A binder for this LprI family lysozyme inhibitor from Methylophaga faces a mixed surface. Acidic side chains, which are costly to bury without polar partners, lie beside nonpolar groups and loops of small residues.

Target sequence: MRKTVLVMMGMGLISSIAHAESETHPCQSASDEKSMYDCLQQELKQAETKLSDVYDRLETRYKEDASELMDNPSQADYLAKAQDAWHQYRQTSCDFETYESRTGTGFGSIYTACLLEKTQQRTNYLQWFVDNP

Starting binder, a 78-residue miniprotein: DEDDLSDEEIREELREFMRRYRAAQAGDDDDDDDDFNALDYVRAQILLRQYRRQNPPSQLPPDVQAAYNVVRRYYENQ

In silico complex, binder last:
């Protein structure tokens, strides 16, 4: 009586502009440095919002667990400490990684791209815990 | 996730950067240099850092190494 749900590929209209993949990195199509910087700043803001949402979901879950278990320190406490350390890591790592460009053309974009990359990495890392309770 | 190109995609973009760079060096109508400009170096630098993140310290492939040398020289002279 059970229907085998066949894997339906929700491939909406994907394949069409395939070769655009070589140029479609979000901000690579910007036509000047100001536009690239503004694009990267917007992407960073969106990435920071996603990170905040994922972090808040984990924090809520772990605080509920802690209230039942009466743990001190709780997993929520360790999450908060890890996040504080990560914020410092993002800043200092990007200072280090972008050092060779720091006085050059487009440094604002280069630095913002570094922050964005690390923010997305952190979001993906925390998302795994959301998905695997 | 759209910002994480695969190694192959990054290398293709860096090869395109090198083709454009070499054309600009050989293209001697000075007025056409506007199409290869500071933005191209910024793009290449961002891609090179992403490549290094995905590929921990090792000998760079020749196409990546060539782009790295060009971008490094540009920024050393800024």
């Amino acid at each position: 009586m059970r229907k085998t749900v066949l894997v339906m590929m929700g491939m909406g209209l994907i394949s069409s502009i395939a070769h655009a993949e070589s140029e479609t990195h979000p901000c690579q199509s910007a036509s000047d440095e100001k536009s690239m910087y503004d694009c990267l700043q917007q992407e960073l803001k969106q990435a920071e919002t996603k990170l905040s949402d994922v972090y808040d979901r984990l924090e809520t879950r772990y605080k509920e667990d802690a209230s039942e278990l009466m743990d001190n320190p709780s997993q929520a406490d360790y999450l908060a400490k890890a996040q504080d350390a990560w914020h410092q890591y993002r800043q200092t790592s990007c200072d280090f990684e972008t050092y060779e460009s720091r006085t050059g053309t487009g440094f604002g974009s280069i630095y913002t791209a570094c922050l964005l990359e690390k923010t997305q990495q952190r979001t993906n890392y925390l998302q795994w815990f959301v998905d695997n309770p | 996730d759209e910002d994480d190109l695969s190694d192959e995609e990054i290398r293709e973009e860096l090869r395109e950067f090198m083709r454009r760079y070499r054309a600009a060096q050989a293209g001697d109508d000075d007025d056409d240099d506007d199409d290869f400009n500071a933005l191209d170096y910024v793009r290449a630098q961002i891609l090179l850092r992403q490549y290094r993140r995905q590929n921990p310290p090792s000998q760079l492939p020749p196409d990546v190494q060539a782009a790295y040398n060009v971008v490094r020289r540009y920024y050393e002279n800024q």

All structures and binding outcomes here come from prediction, not measurement. Each mutant is compared with the parent sequence, the best design so far, and mutations always refer to the binder. The starting design has no reliably modelled position on the target.

## Mutant 1

Q: What does Glu9Asp/Tyr75Ser/Gln78Phe do?

A: Predicted binding is weaker, and the mutations are dropped. Neither design docks convincingly, so contacts cannot explain the difference.

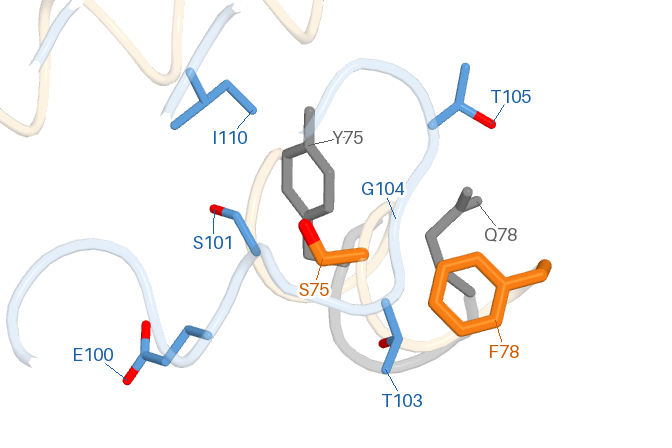
Tyr75Ser/Gln78Phe with target Glu100, Ser101 and Gly104, showing old side chains in gray, new ones in orange and target residues in blue. These views use one predicted model apiece and draw its polar contacts as dashes; the text counts only contacts that most of the models share.

## Mutant 2

Q: How does Val42Thr, in helix 2, fare?

A: Predicted affinity rises, and this becomes the parent sequence. A defined complex appears, in which Thr42 hydrogen-bonds to target Glu33 and rests against Gly106 and Ile110. Threonine keeps valine's branched shape but adds a hydroxyl, which probably suits this boundary between acidic and nonpolar surface.

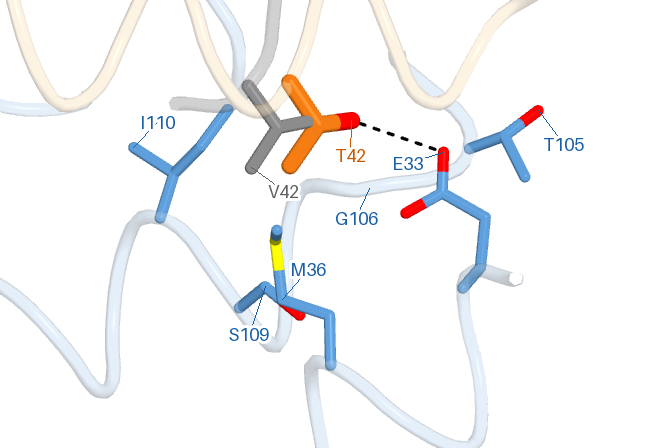
Val42Thr with target Glu33, Gly106 and Ile110.

## Mutant 3

Q: What follows from Asp3Val, in the N-terminal loop?

A: Predicted binding is essentially unchanged, so the parent sequence stays. Position 3 loses its hydrogen bond to target Gln120, while the binder shifts and its Asp1 pairs with target Lys50, perhaps in compensation.

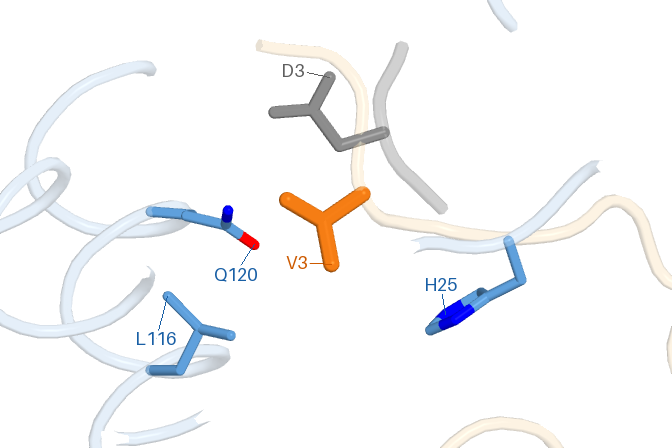
Asp3Val with target His25, Leu116 and Gln120, the old binder overlaid on the new pose.

## Mutant 4

Q: What about Thr42Val/Ile46Val, both in helix 2?

A: The pair is computed to be highly unfavorable and is discarded. No dependable complex remains. The hydroxyl that bonded to target Glu33 is gone, and the side chain that covered target Ser109, Ile110 and Ala113 is shorter. Either loss could contribute.

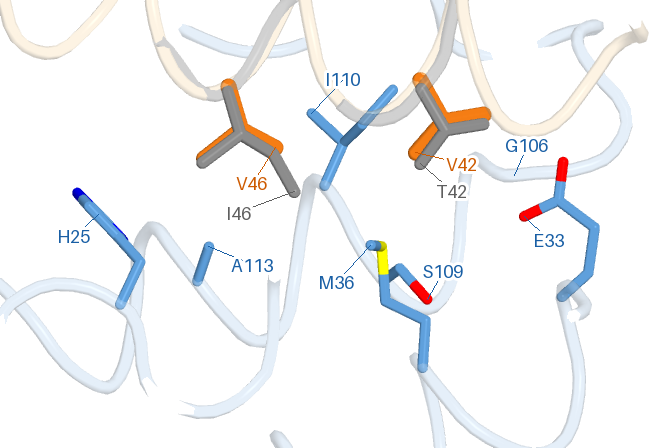
Thr42Val/Ile46Val overlaid on the earlier pose, with target Glu33, Ser109, Ile110 and Ala113.

## Mutant 5

Q: How does Asp1Ser/Glu13Arg/Ala38Ser compare?

A: It is predicted to bind more tightly, and all three mutations carry forward. In a shifted pose, Ser1 lies against target Gln120, and Arg13 in helix 1 hydrogen-bonds to target Thr24, where glutamate had no partner. Ala38 only grazed target Glu33 and Thr105, whereas Ser38 bonds to the former and fits against the latter. Better satisfying that carboxylate may help, though the credit cannot be divided.

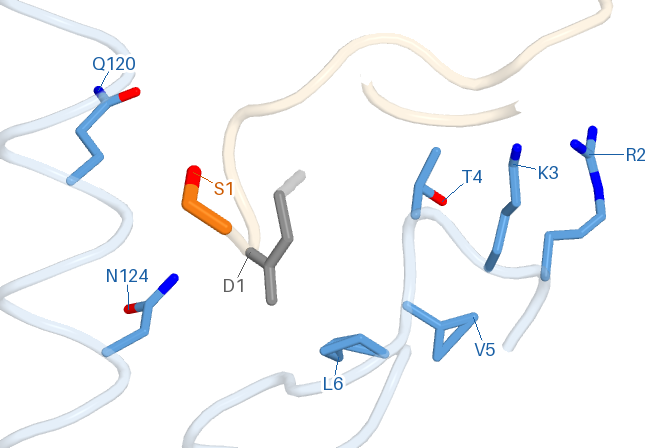
Asp1Ser with target Gln120 and Asn124.

## Mutant 6

Q: What is the effect of Asp3Val/Asp4Asn?

A: Predicted affinity holds level, and the pair is not kept. Val3 brushes target Thr24, while position 4 loses a faint contact with target Gln120. These loop residues seem peripheral here.

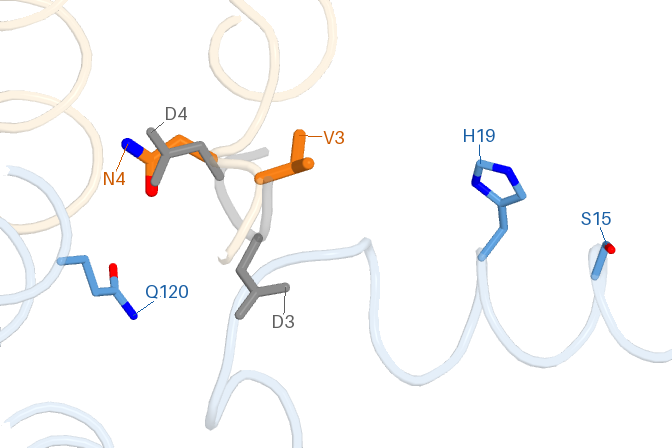
Asp3Val/Asp4Asn with target Ser15, His19 and Gln120.

## Mutant 7

Q: What happens with Gln54Arg, in helix 2?

A: The mutation is computed to be neutral and is left behind. Neither side chain engages the target steadily. Elsewhere one salt bridge replaces another: binder Arg72 pairs with target Glu100, and binder Glu2 leaves target Lys50.

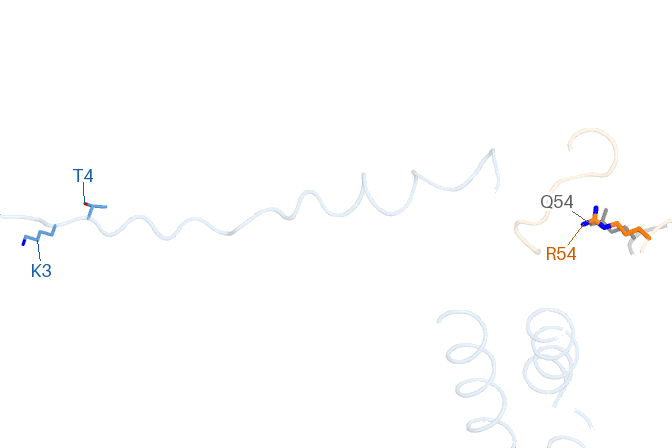
Gln54Arg with target Lys3 and Thr4.

## Mutant 8

Q: Where does Ser38Ala/Leu47Met/Pro56Ala lead?

A: Predicted binding is weaker, so the parent sequence stands. Met47 meets target Gln28 as leucine did, and position 56 stays clear of the target. Ala38 cannot hydrogen-bond to target Glu33, the likeliest cost, although binder Arg53 gains a salt bridge to target Glu117.

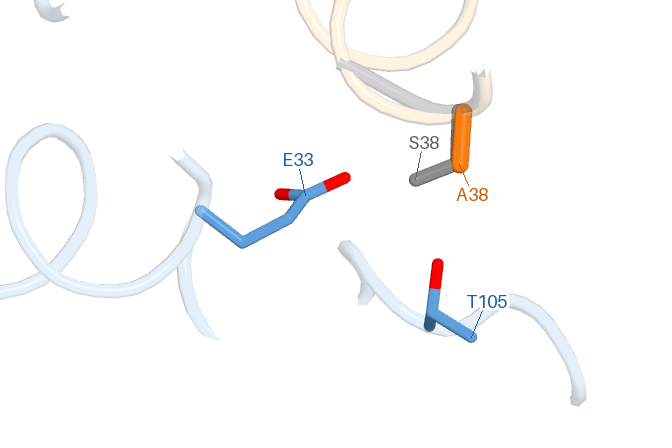
Ser38Ala with target Glu33 and Thr105.

## Mutant 9

Q: How does Arg13Lys/Pro56Leu perform?

A: Predicted affinity falls sharply, and neither mutation is retained. Lysine keeps the charge but loses arginine's hydrogen bond to target Thr24. The binder shifts, pulling its Arg43 off target Met36. Position 56 still has no partner, but replacing proline could loosen the loop after helix 2.

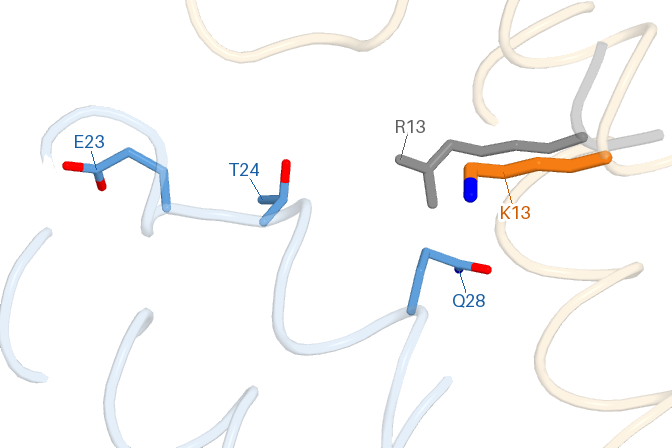
Arg13Lys with target Glu23, Thr24 and Gln28.

## Mutant 10

Q: What comes of Gln50Tyr/Tyr75His?

A: This mutant is predicted to bind far more weakly and is set aside. Position 50 trades a glancing contact with target Glu117 for one with Pro26. In helix 3, Tyr75 lay across target Ser101 and Gly104, whereas His75 leaves Gly104 and bonds to the Glu100 backbone. Binder Gln45 loses its bond to Glu100, and binder Ile46 leaves target Ser109. The new contacts apparently do not repay this rearrangement.

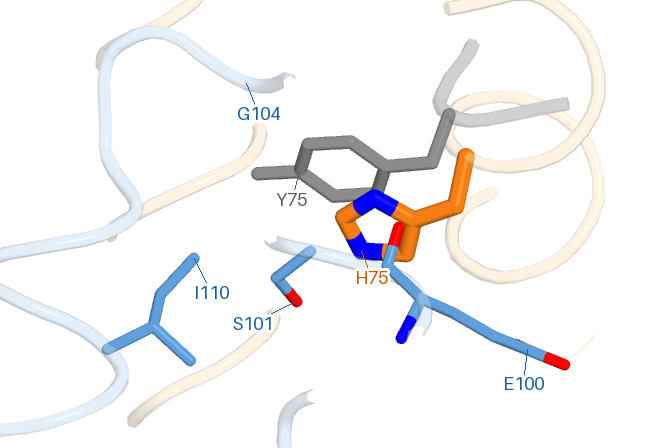
Tyr75His with target Glu100, Ser101 and Gly104.

## Mutant 11

Q: What does Leu39Arg/Leu47Asn/Arg53Gln do in helix 2?

A: Predicted binding is much weaker, and the set is dropped. Arg39 keeps leucine's contacts with target Ser31, Asp32, Glu33 and Met36 and adds hydrogen bonds to the target backbone. Asn47 bonds to target Gln28, and Gln53 to target Glu97. However, the shifted pose brings binder Arg49 near the like charge of target Lys118. That repulsion, or the loss of two leucines, may outweigh the added bonds.

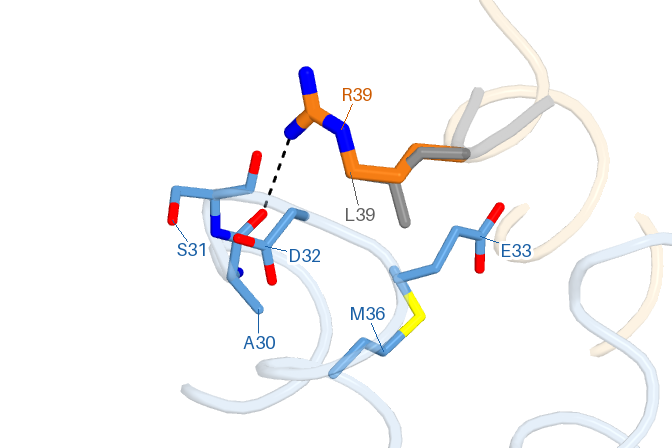
Leu39Arg with target Ala30, Ser31, Asp32, Glu33 and Met36.

## Mutant 12

Q: And Arg43His/Gln54Ala/Tyr75Ala?

A: The combination is computed to be unfavorable and is not adopted. His43 still touches target Gln28 and Met36 but lacks arginine's hydrogen bonds to the backbone of Gln28 and Ala30, probably because it is shorter. Ala75 gives up the ring's contact with target Ser101 and Gly104. Position 54 remains unengaged.

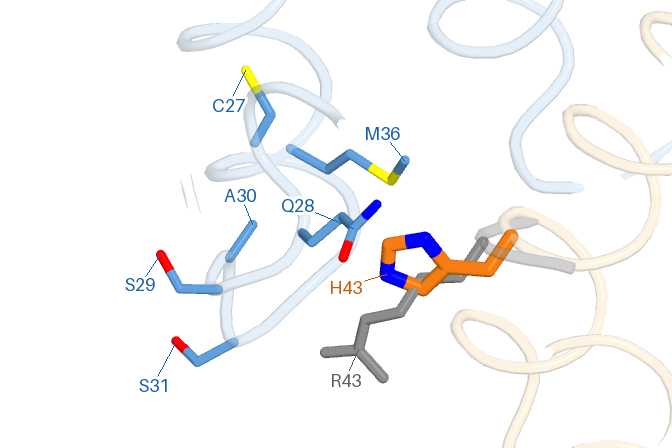
Arg43His with target Gln28, Ala30 and Met36.

## Mutant 13

Q: How does Glu8Ala/Ser38Phe turn out?

A: Predicted affinity drops steeply, and the parent sequence stays. The binder no longer docks reliably. Glu8 had no lasting target contact, so suspicion falls on Phe38, which puts a bulky ring where a small hydroxyl met target Glu33 and Thr105.

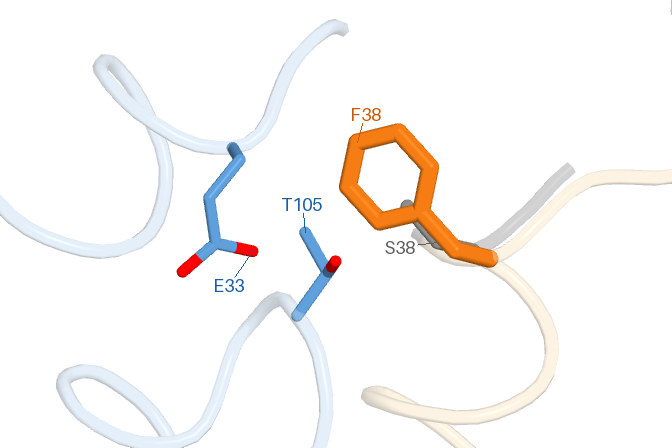
Ser38Phe with target Glu33 and Thr105.

## Mutant 14

Q: What results from Arg53Pro/Tyr75Asn?

A: The mutant is predicted to bind much more weakly and is discarded. Pro53 loses arginine's contact with target Gln121 and may distort helix 2, since proline has no backbone NH. Asn75 touches target Glu100 rather than Ser101 and Gly104. Either change could drive the accompanying shift in pose.

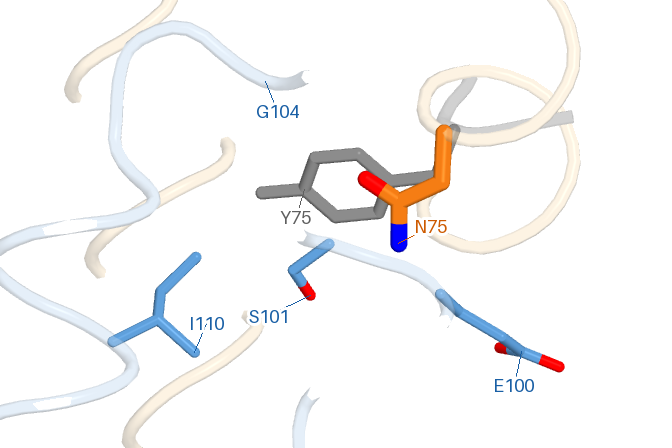
Tyr75Asn with target Glu100, Ser101 and Gly104.

## Mutant 15

Q: What is the outcome of Glu16Asp/Arg49Leu?

A: Predicted binding is stronger, and both mutations join the parent sequence. Position 16 stays off the interface. Arg49 formed salt bridges with target Glu97 and Glu117, whereas Leu49 sits against target Thr98. As the binder shifts, its Arg53 takes over Glu97, its Gln50 meets Glu117 and its Gln45 meets target Ser101. Leucine may add nonpolar contact while a neighbor handles the charge.

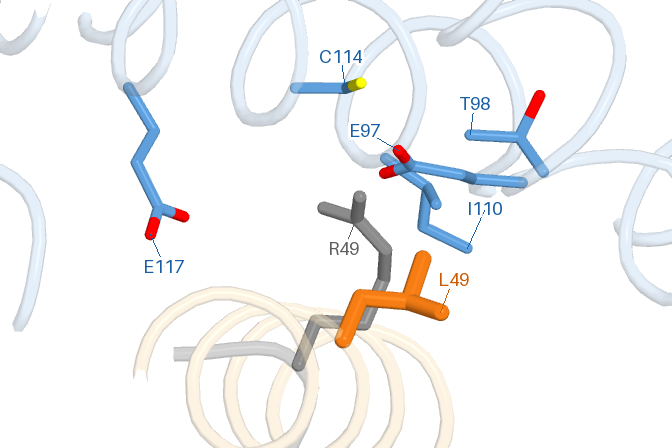
Arg49Leu with target Glu97, Thr98 and Glu117.

## Mutant 16

Q: How does Thr42Val/Val70Ala fare?

A: Predicted affinity falls, and the pair is rejected. Val42 still meets target Gly106 and Ile110 but cannot bond to Glu33. Binder Ser38 and the Leu39 backbone lose their bonds to that glutamate too, suggesting that the threonine organizes a network. Position 70 has no steady target contact, though an effect on the fold is possible.

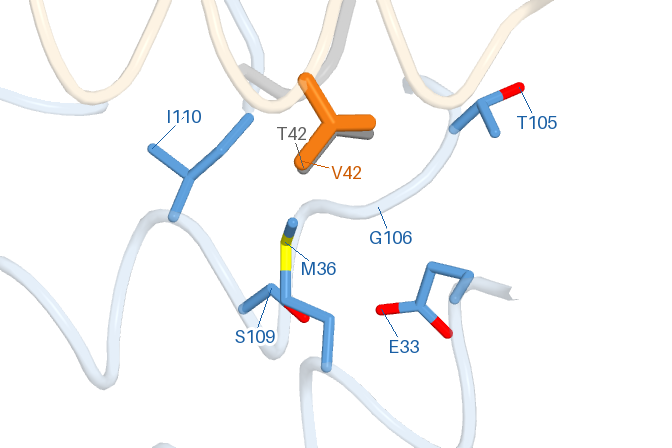
Thr42Val with target Glu33, Gly106 and Ile110.

## Mutant 17

Q: What does Asp3Val/Asp4Asn do in the current parent sequence?

A: This time it is computed to be favorable, and it is kept. Val3 now skims target Gln120, as position 4 does before and after. Such faint contacts do not explain the gain. Removing negative charge near an acidic surface might help, but the same pair was neutral earlier.

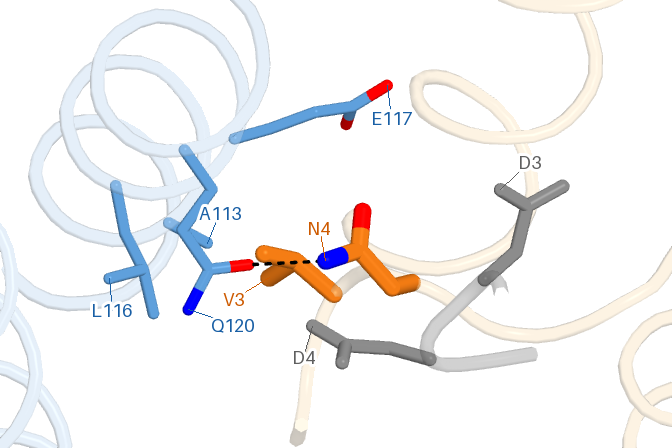
Asp3Val/Asp4Asn with target Glu117 and Gln120, the old binder overlaid on the new pose.

## The resulting design

Mutant 17 is the best overall, with a confidently modelled interface and far stronger predicted binding than the start. It carries Asp1Ser/Asp3Val/Asp4Asn/Glu13Arg/Glu16Asp/Ala38Ser/Val42Thr/Arg49Leu.

Final sequence: SEVNLSDEEIRERLRDFMRRYRAAQAGDDDDDDDDFNSLDYTRAQILLLQYRRQNPPSQLPPDVQAAYNVVRRYYENQ

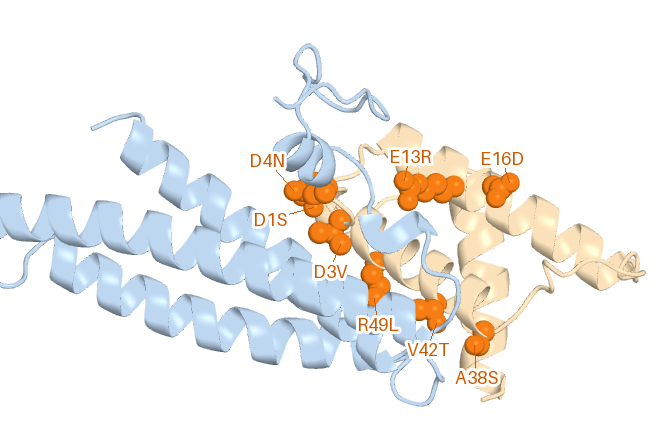
The final complex, with the target pale blue, the binder pale orange and side chains that differ from the start as orange spheres.

## What the target wants

The predictions favor an interface carried by helix 2, with small hydroxyl side chains at binder positions 38 and 42 joining the Leu39 backbone around target Glu33. Thr42 has the clearest support, since it was introduced alone.

The other preferences are inferred from contacts and combined mutations. Binder Leu39, Ile46 and Leu49 supply nonpolar contact with target Met36, Ile110 and Thr98, respectively, and binder Gln45 lies against target Ser101 and Ile110. Arginine suits binder position 43 for the backbone of target Gln28 and Ala30, position 53 for target Glu97 and Glu117, and position 13 for target His25 and Gln28. Binder Tyr75 covers target Ser101 and Gly104.

The predictions argue against leaving target Glu33 without donors, placing bulk at binder position 38, shrinking Ile46 or Tyr75, and putting proline in helix 2. Extra hydrogen bonds and salt bridges do not by themselves ensure tighter predicted binding.